Changing a minibinder against a YecA family protein, one residue at a time

The target was a YecA family protein from Metallibacterium, or possibly one domain of it. Its binding site was mostly helical, a hydrophobic surface bordered by loops and acidic side chains.

Target sequence: MTTAPDHPALSQALNAARAPVSASELHGSITALASALAPEQAMRELDAQLEDVAGSAADALRDLARACMRDTQRALGDPDLSYVPLLPEGEAPLPDQAVALVDFCRGFLEGLGLAGVGAGQRLPAEVDEVLRAFAELGAGPVMLDDDAGDLEALTELIEFVRVGVMLVHAELGVDVDRAST

Starting sequence of the 93-residue minibinder: VFRYSADDLRSEDDVRYAKDELDRNEPLERAREELRRRAREAADDDDLSDEEKRERRREVLAGGFRYPLFRFFIFLFDRLGADEYLELLRRRR

Backbone model:
């Protein structure tokens, strides 16, 4: 329960707790909080987000979500750029992976909103471009078939989202402690 | 490698041409390798303070969004949607 979950493990915990959010959407929100807030603040905000989850499975979900937050914080700072969005495994149908990428982008934008990003602040032009692209992706749907051409396209979109997230983290993280705008 | 602008991606034919040029000249794996290399060089520079390393990482990632594949997606989403892109690729094949 203390190790970072993969997509199936987090999905199972969310379903068991009857939480109305997908694993990829939650990871998008976790990533946004990790990008915009100091580590302890990000964890407190995650805890607040899950406070209303009730039932016998809620503690297991919270433990996994916290482990996911810790790993996300580590990965976003990794010199080797090891961060990846939490998506269904590569053997999953391409439509399921596309839905998950859409969910991730939506969760990321929602999480930035919760962290107060964009509330009257000017954002660097590169960040603004990325967030507009994520808004388009997150509006969905992205309809794929299971074929090689769609796999290549999805792989490129996932990489675009991955690098876009790391850019947003780098731009927000540099200025967070100084409260500059 | 040619830069792309919103005016360069005004039609389905323009998007198809740009994507064909990207596939020939700027494969995804090269972009990933270059970004990783530059980020690691900044992190390994012992002459930089922690604050300077964070700023250099920001500059590397921001510079990465000038890479043609990422500019292509930025301009694509400004003009079209992901579904139009996938449909265009299917027709191409």
């Amino acid at each position: 329960m203390t190790t970072a979950p993969d997509h199936p493990a987090l999905s199972q915990a969310l379903n068991a707790a009857r939480a109305p959010v997908s694993a990829s959407e939650l990871h998008g929100s976790i990533t946004a909080l990790a990008s915009a807030l100091a580590p302890e603040q990000a964890m407190r905000e995650l805890d607040a987000q899950l406070e209303d989850v009730a039932g016998s499975a809620a503690d297991a979900l919270r433990d996994l979500a916290r482990a996911c937050m810790r790993d996300t914080q580590r990965a976003l700072g990794d010199p080797d750029l090891s961060y990846v969005p939490l998506l269904p495994e590569g053997e999953a149908p391409l439509p399921d992976q596309a839905v998950a990428l859409v969910d991730f982008c939506r969760g990321f934008l929602e999480g930035l909103g919760l962290a107060g990003v964009g509330a009257g602040q000017r954002l660097p032009a590169e960040v603004d471009e990325v967030l507009r692209a994520f808004a388009e992706l997150g509006a969905g749907p992205v309809m794929l078939d299971d074929d090689a051409g769609d796999l290549e396209a999805l792989t490129e979109l996932i990489e675009f989202v991955r690098v876009g997230v790391m850019l947003v983290h780098a731009e927000l993280g540099v200025d967070v402690d100084r409260a500059s705008t | 490698v040619f830069r792309y602008s919103a005016d360069d991606l005004r039609s389905e034919d323009d998007v198809r041409y740009a994507k064909d040029e990207l596939d020939r000249n700027e494969p995804l794996e090269r972009a990933r390798e270059e970004l990783r290399r530059r980020a690691r060089e900044a992190a390994d520079d012992d002459d930089l303070s922690d604050e300077e390393k964070r700023e250099r990482r920001r500059e590397v990632l921001a510079g990465g969004f000038r890479y043609p594949l990422f500019r292509f997606f930025i301009f694509l989403f400004d003009r079209l949607g992901a579904d139009e892109y996938l449909e265009l690729l299917r027709r191409r094949r």

All structures and binding outcomes here were predicted by a computer model, and none was measured in an experiment.

At the start, the binder's second helix lay against the target's Pro79 to Leu81 loop and Glu159. Its third helix covered the target's Phe160, Val163 and Leu167, and its fourth reached the target's loop around Met143. Each candidate carried one change and was compared with the parent sequence, meaning the best design up to that point.

The first candidate changed arginine 79 to glutamine in the binder's third helix, and it outperformed the starting design in silico. Neither side chain held a steady contact with the target, so no direct interaction explained the gain. Elsewhere, contacts came and went, with the binder's Leu61 now reaching the target's Leu81. This became the parent sequence.

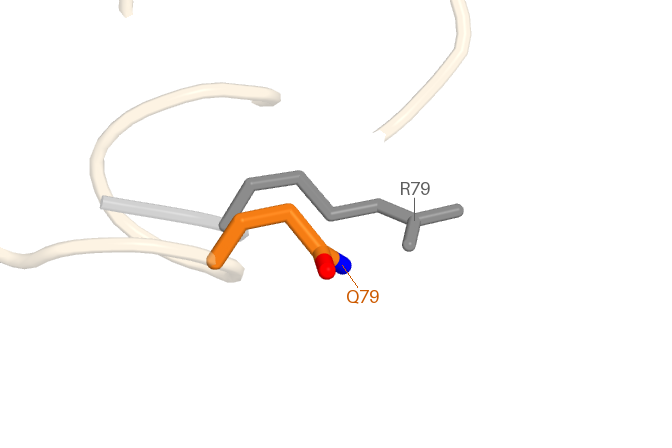
Arginine 79 to glutamine, with the old side chain gray and the new one orange; target residues, blue in close-ups, were too distant to draw here. Dashes in these pictures mark polar contacts in a single prediction; a bond that most other predictions lack is treated as absent in the text.

Changing arginine 93 to serine, at the binder's tip, left performance about level. Arginine had no lasting partner and serine only grazed the target's Asp147, which suggested that little depended on this position. The change was not kept.

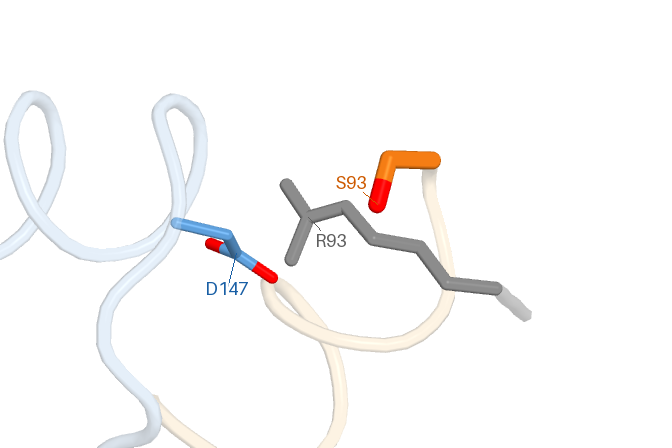
Arginine 93 to serine near the target's Asp147, with the old binder laid onto the new pose.

A candidate with alanine 31 changed to glutamine, in the second helix, outperformed the parent sequence in silico. Neither residue engaged the target, so any benefit was probably indirect. The binder's nearby Leu28 picked up packing against the target's Thr155, although other contacts were lost. Gln31 was carried forward.

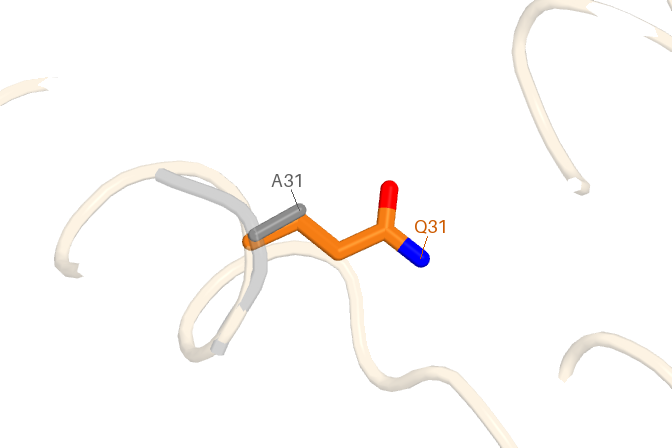
Alanine 31 to glutamine, with no target residue close enough to draw.

Further along that helix, changing arginine 40 to phenylalanine underperformed by a wide margin in silico. Arginine had rested against the target's Pro79 and formed a salt bridge with its Asp80, whereas the candidate could not be placed with confidence. An aromatic ring cannot replace a charge pair, a likely reason for the loss. Arg40 stayed.

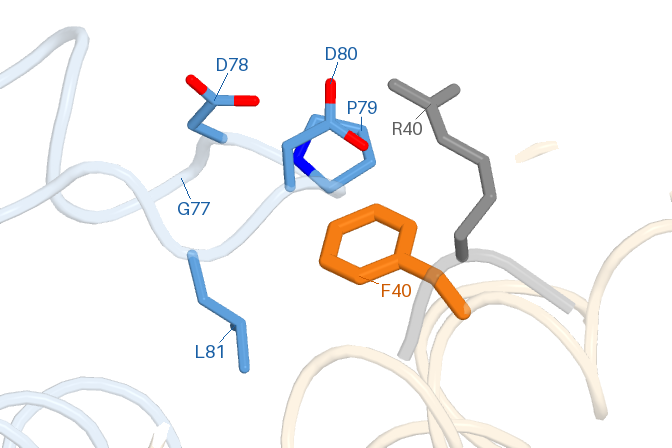
Arginine 40 to phenylalanine, laid onto the earlier pose beside the target's Gly77 to Leu81.

In the third helix, changing phenylalanine 73 to leucine roughly matched the parent sequence. The ring had touched the target's Glu156, Leu157 and Phe160, while leucine reached only Phe160. A smaller hydrophobic residue apparently sufficed, but it offered no advantage and was not adopted.

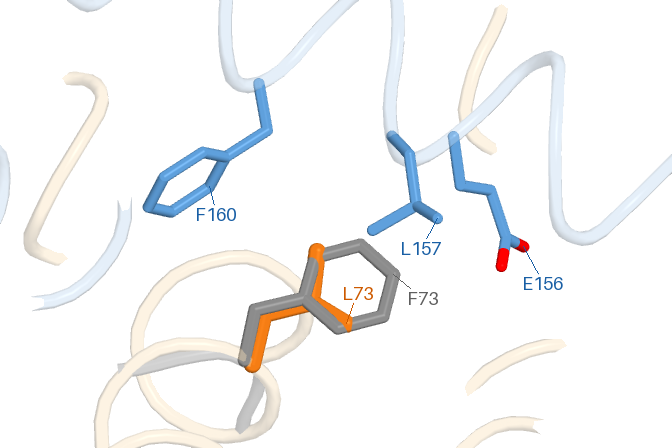
Phenylalanine 73 to leucine, with the target's Glu156, Leu157 and Phe160.

When alanine 39 was changed to aspartate in the second helix, the candidate underperformed severely in silico and was dropped. Alanine's methyl group had sat against the target's Leu81, and with aspartate no reliable binding arrangement emerged. Burying a charge against leucine, beside an already acidic loop, was probably costly.

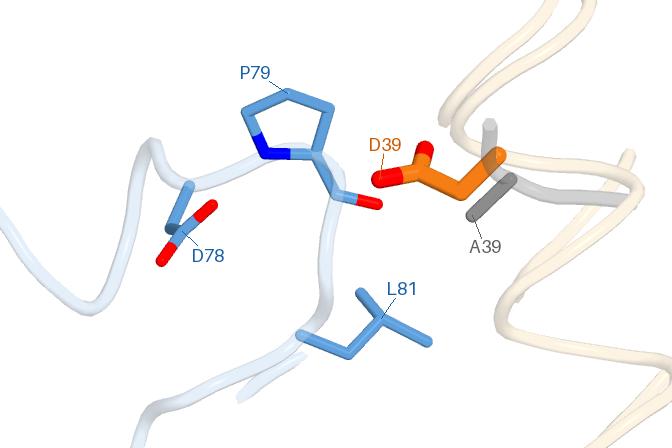
Alanine 39 to aspartate, with the target's Asp78, Pro79 and Leu81.

Changing leucine 86 to phenylalanine in the fourth helix outperformed the parent sequence in silico. Leucine had leaned on the target's Leu144, but the ring met the target's Val102, Leu137, Gly140 and Pro141. The larger side chain seemed to fill this nonpolar patch well, and the binder's Lys19 also gained a salt bridge with the target's Asp150. Phe86 joined the parent sequence.

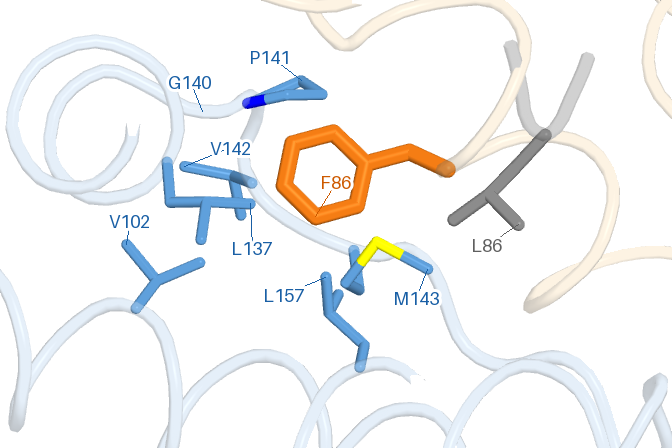
Leucine 86 to phenylalanine, among target residues including Val102, Leu137, Gly140 and Pro141.

The next candidate changed arginine 54 to leucine, early in the third helix, and underperformed in silico. Arginine had only brushed the target's Asp175, and leucine made similarly faint contact with the target's Val174. Such marginal contacts did not clearly explain the decline. The parent sequence kept arginine.

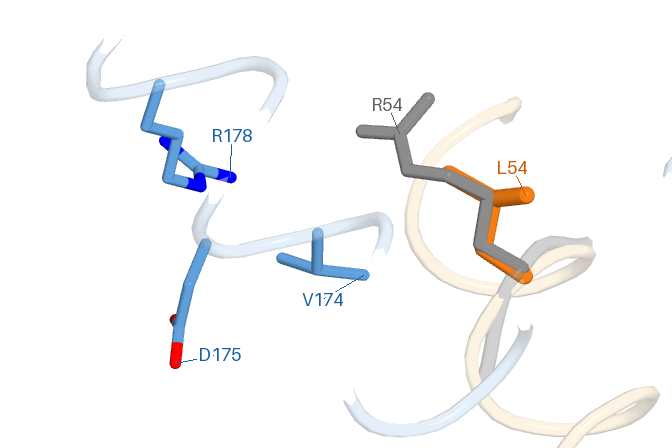
Arginine 54 to leucine, with the target's Val174, Asp175 and Arg178.

Changing alanine 39 to tyrosine greatly underperformed in silico and was discarded. Tyrosine kept the contact with the target's Leu81 and added its Pro79, but the binder's Arg36 lost its packing on the target's Asp80. Taken with the aspartate result, this suggested that the helix approached the loop too closely to accept much more than a methyl group.

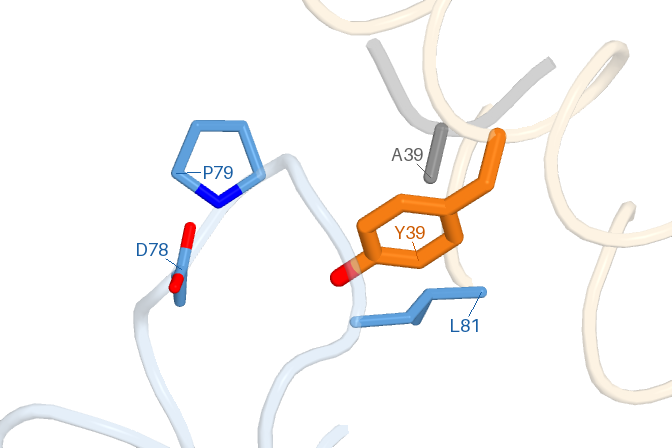
Alanine 39 to tyrosine, with the target's Asp78, Pro79 and Leu81.

Near the end of the fourth helix, changing arginine 92 to methionine made little difference. Arginine had skimmed the target's Ala148 and Gly149, and methionine found no steady partner, so there seemed little to lose in this pose. The parent sequence stood.

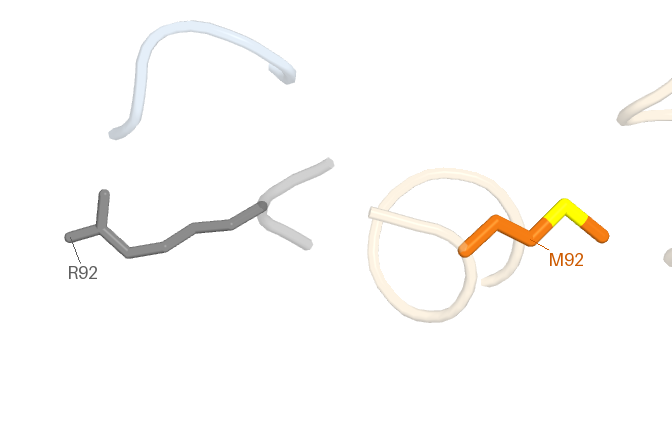
Arginine 92 to methionine, with the old binder laid onto the new pose and no target residue near enough to draw.

With arginine 32 changed to histidine in the second helix, the candidate underperformed heavily in silico. Arginine had both packed against the target's Glu159 and formed a salt bridge with it, while histidine offered only a hydrogen bond. Being shorter and mostly neutral, histidine was probably a poor substitute opposite this acid. Arg32 was retained.

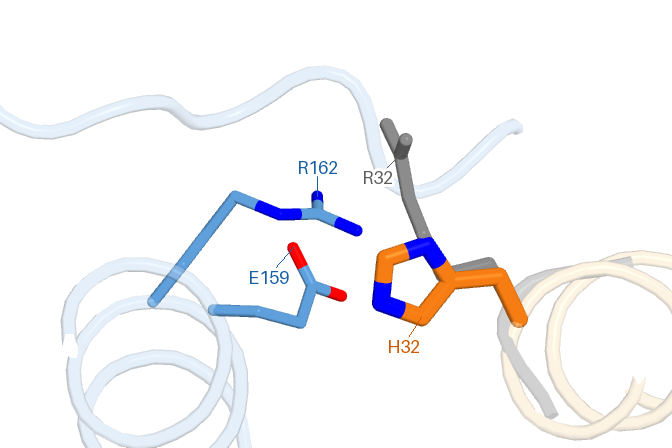
Arginine 32 to histidine, with the target's Glu159 and Arg162.

Changing arginine 71 to serine in the third helix underperformed in silico and was set aside. The salt bridge with the target's Glu129 disappeared, and serine made no contact in its place. This again pointed to the value of long, positive side chains along the site's acidic border.

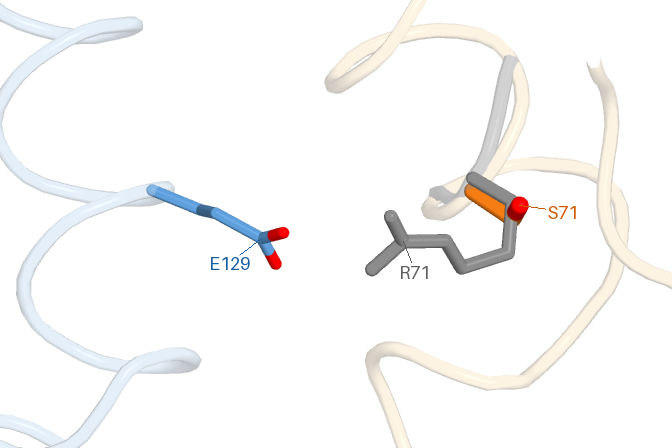
Arginine 71 to serine, with the target's Glu129.

A candidate that changed proline 68 to leucine, also in the third helix, outperformed the parent sequence in silico and replaced it. Proline had made no steady contact, whereas leucine packed against the target's Glu159, Phe160 and Val163. Leucine can also donate the backbone hydrogen bond that proline lacks, so both packing and helix geometry may have contributed.

The pose shifted too. The binder's Leu69, Phe72 and Phe75 now faced the surface previously covered by its Phe73, Ile74 and Phe77, and its Arg71 paired with the target's Glu156. One change had thus reassigned the roles of several neighbours.

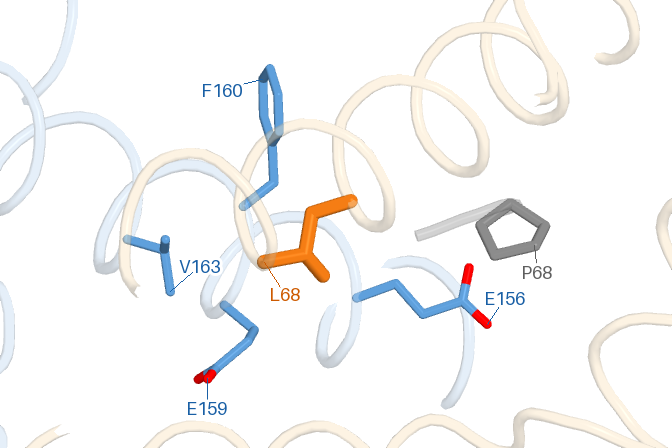
Proline 68 to leucine, with the old binder laid onto the new pose beside the target's Glu156, Glu159, Phe160 and Val163.

Changing the adjacent leucine 69 to lysine performed on a par with the new parent sequence and was not kept. Leucine had packed against the target's Glu129 and Phe160. Lysine preserved the Phe160 contact and formed a salt bridge with Glu129, a gain perhaps offset by packing lost elsewhere.

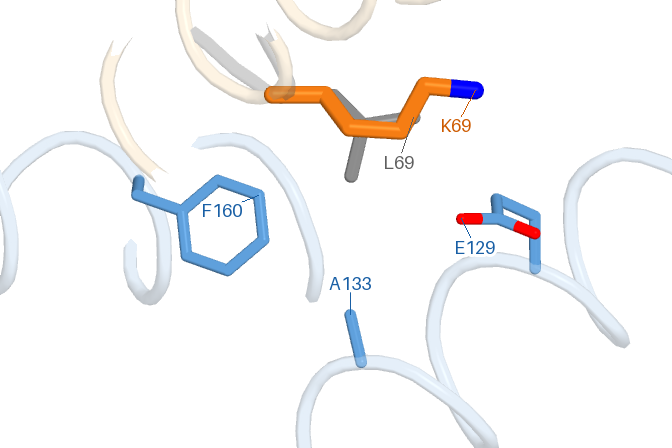
Leucine 69 to lysine, with the target's Glu129, Ala133 and Phe160.

Earlier in the same helix, changing leucine 61 to arginine underperformed drastically in silico. Leucine had nestled among the target's Leu81, Met166 and Leu167, and the arginine candidate had no trustworthy placement. That hydrophobic pocket probably could not accommodate a long, charged side chain. Leu61 remained.

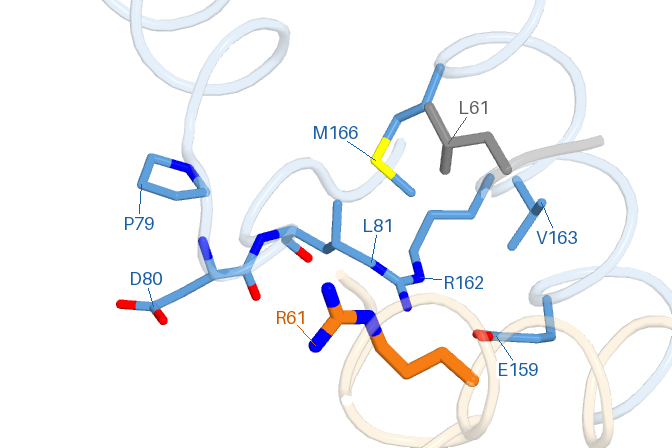
Leucine 61 to arginine, laid onto the earlier pose among target residues including Leu81, Val163 and Met166.

Changing aspartate 78 to glutamate in the third helix gave essentially a tie. Both residues carry the same charge and neither held on to the target, which fitted the neutral result. The parent sequence was unchanged.

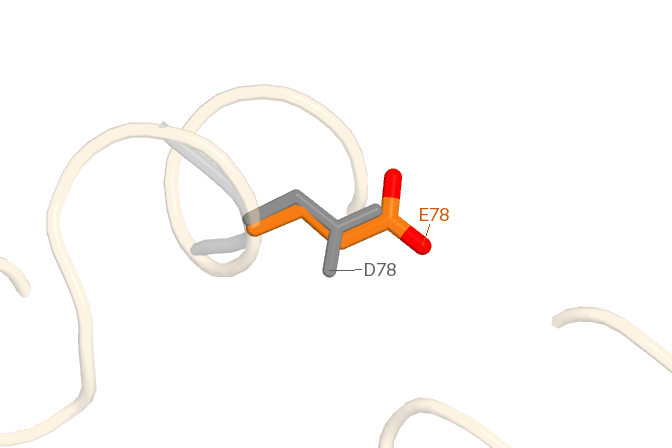
Aspartate 78 to glutamate, with no target residue within drawing distance.

A candidate with phenylalanine 75 changed to leucine came out about even and was not adopted. Both side chains reached from the third helix to the target's Val142, Ala153 and Leu157, suggesting that this patch did not require an aromatic ring.

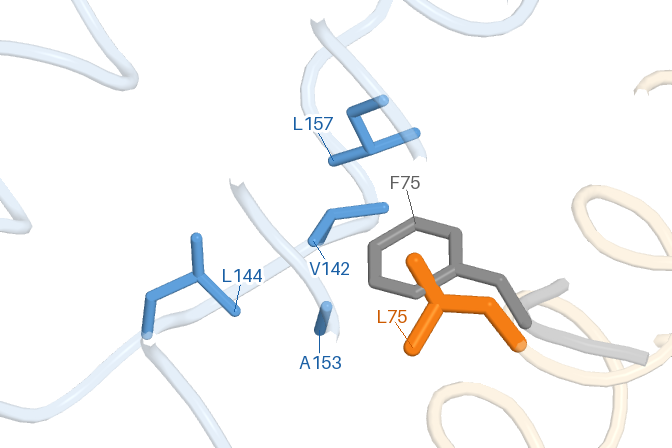
Phenylalanine 75 to leucine, with the target's Val142, Leu144, Ala153 and Leu157.

The best design combined arginine 79 to glutamine, alanine 31 to glutamine, leucine 86 to phenylalanine and proline 68 to leucine. It far outperformed the starting design in silico, and its interface was predicted with confidence. In the shifted pose, the binder's Gln79 hydrogen-bonded to the backbone of the target's Met143, while the binder's Phe86 was no longer among the steady contacts.

Final sequence: VFRYSADDLRSEDDVRYAKDELDRNEPLERQREELRRRAREAADDDDLSDEEKRERRREVLAGGFRYLLFRFFIFLFDQLGADEYFELLRRRR

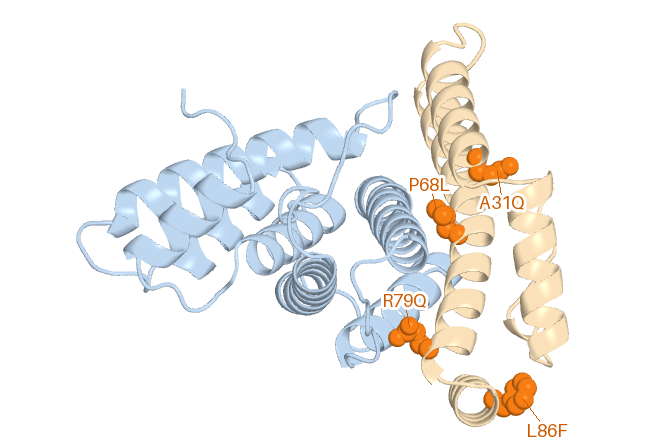
The final complex, with the target pale blue, the binder pale orange and side chains that differ from the start as orange spheres.

For this target, the predictions favored a hydrophobic face on the binder's third helix. Leu61 fitted among the target's Leu81, Met166 and Leu167, while the binder's Phe65, Leu68 and Phe72 surrounded the target's Phe160. Binder position 75 accepted phenylalanine or leucine, and position 69 accepted leucine or lysine. Around this core, the predictions favored arginine at binder positions 32, 40 and 71, opposite the target's Glu159, Asp80 and Glu156 in the final pose, and a small alanine at position 39. They argued against removing those salt bridges, placing a charge at 61, adding charge or bulk at 39, and leaving proline at 68 where leucine could reach the target.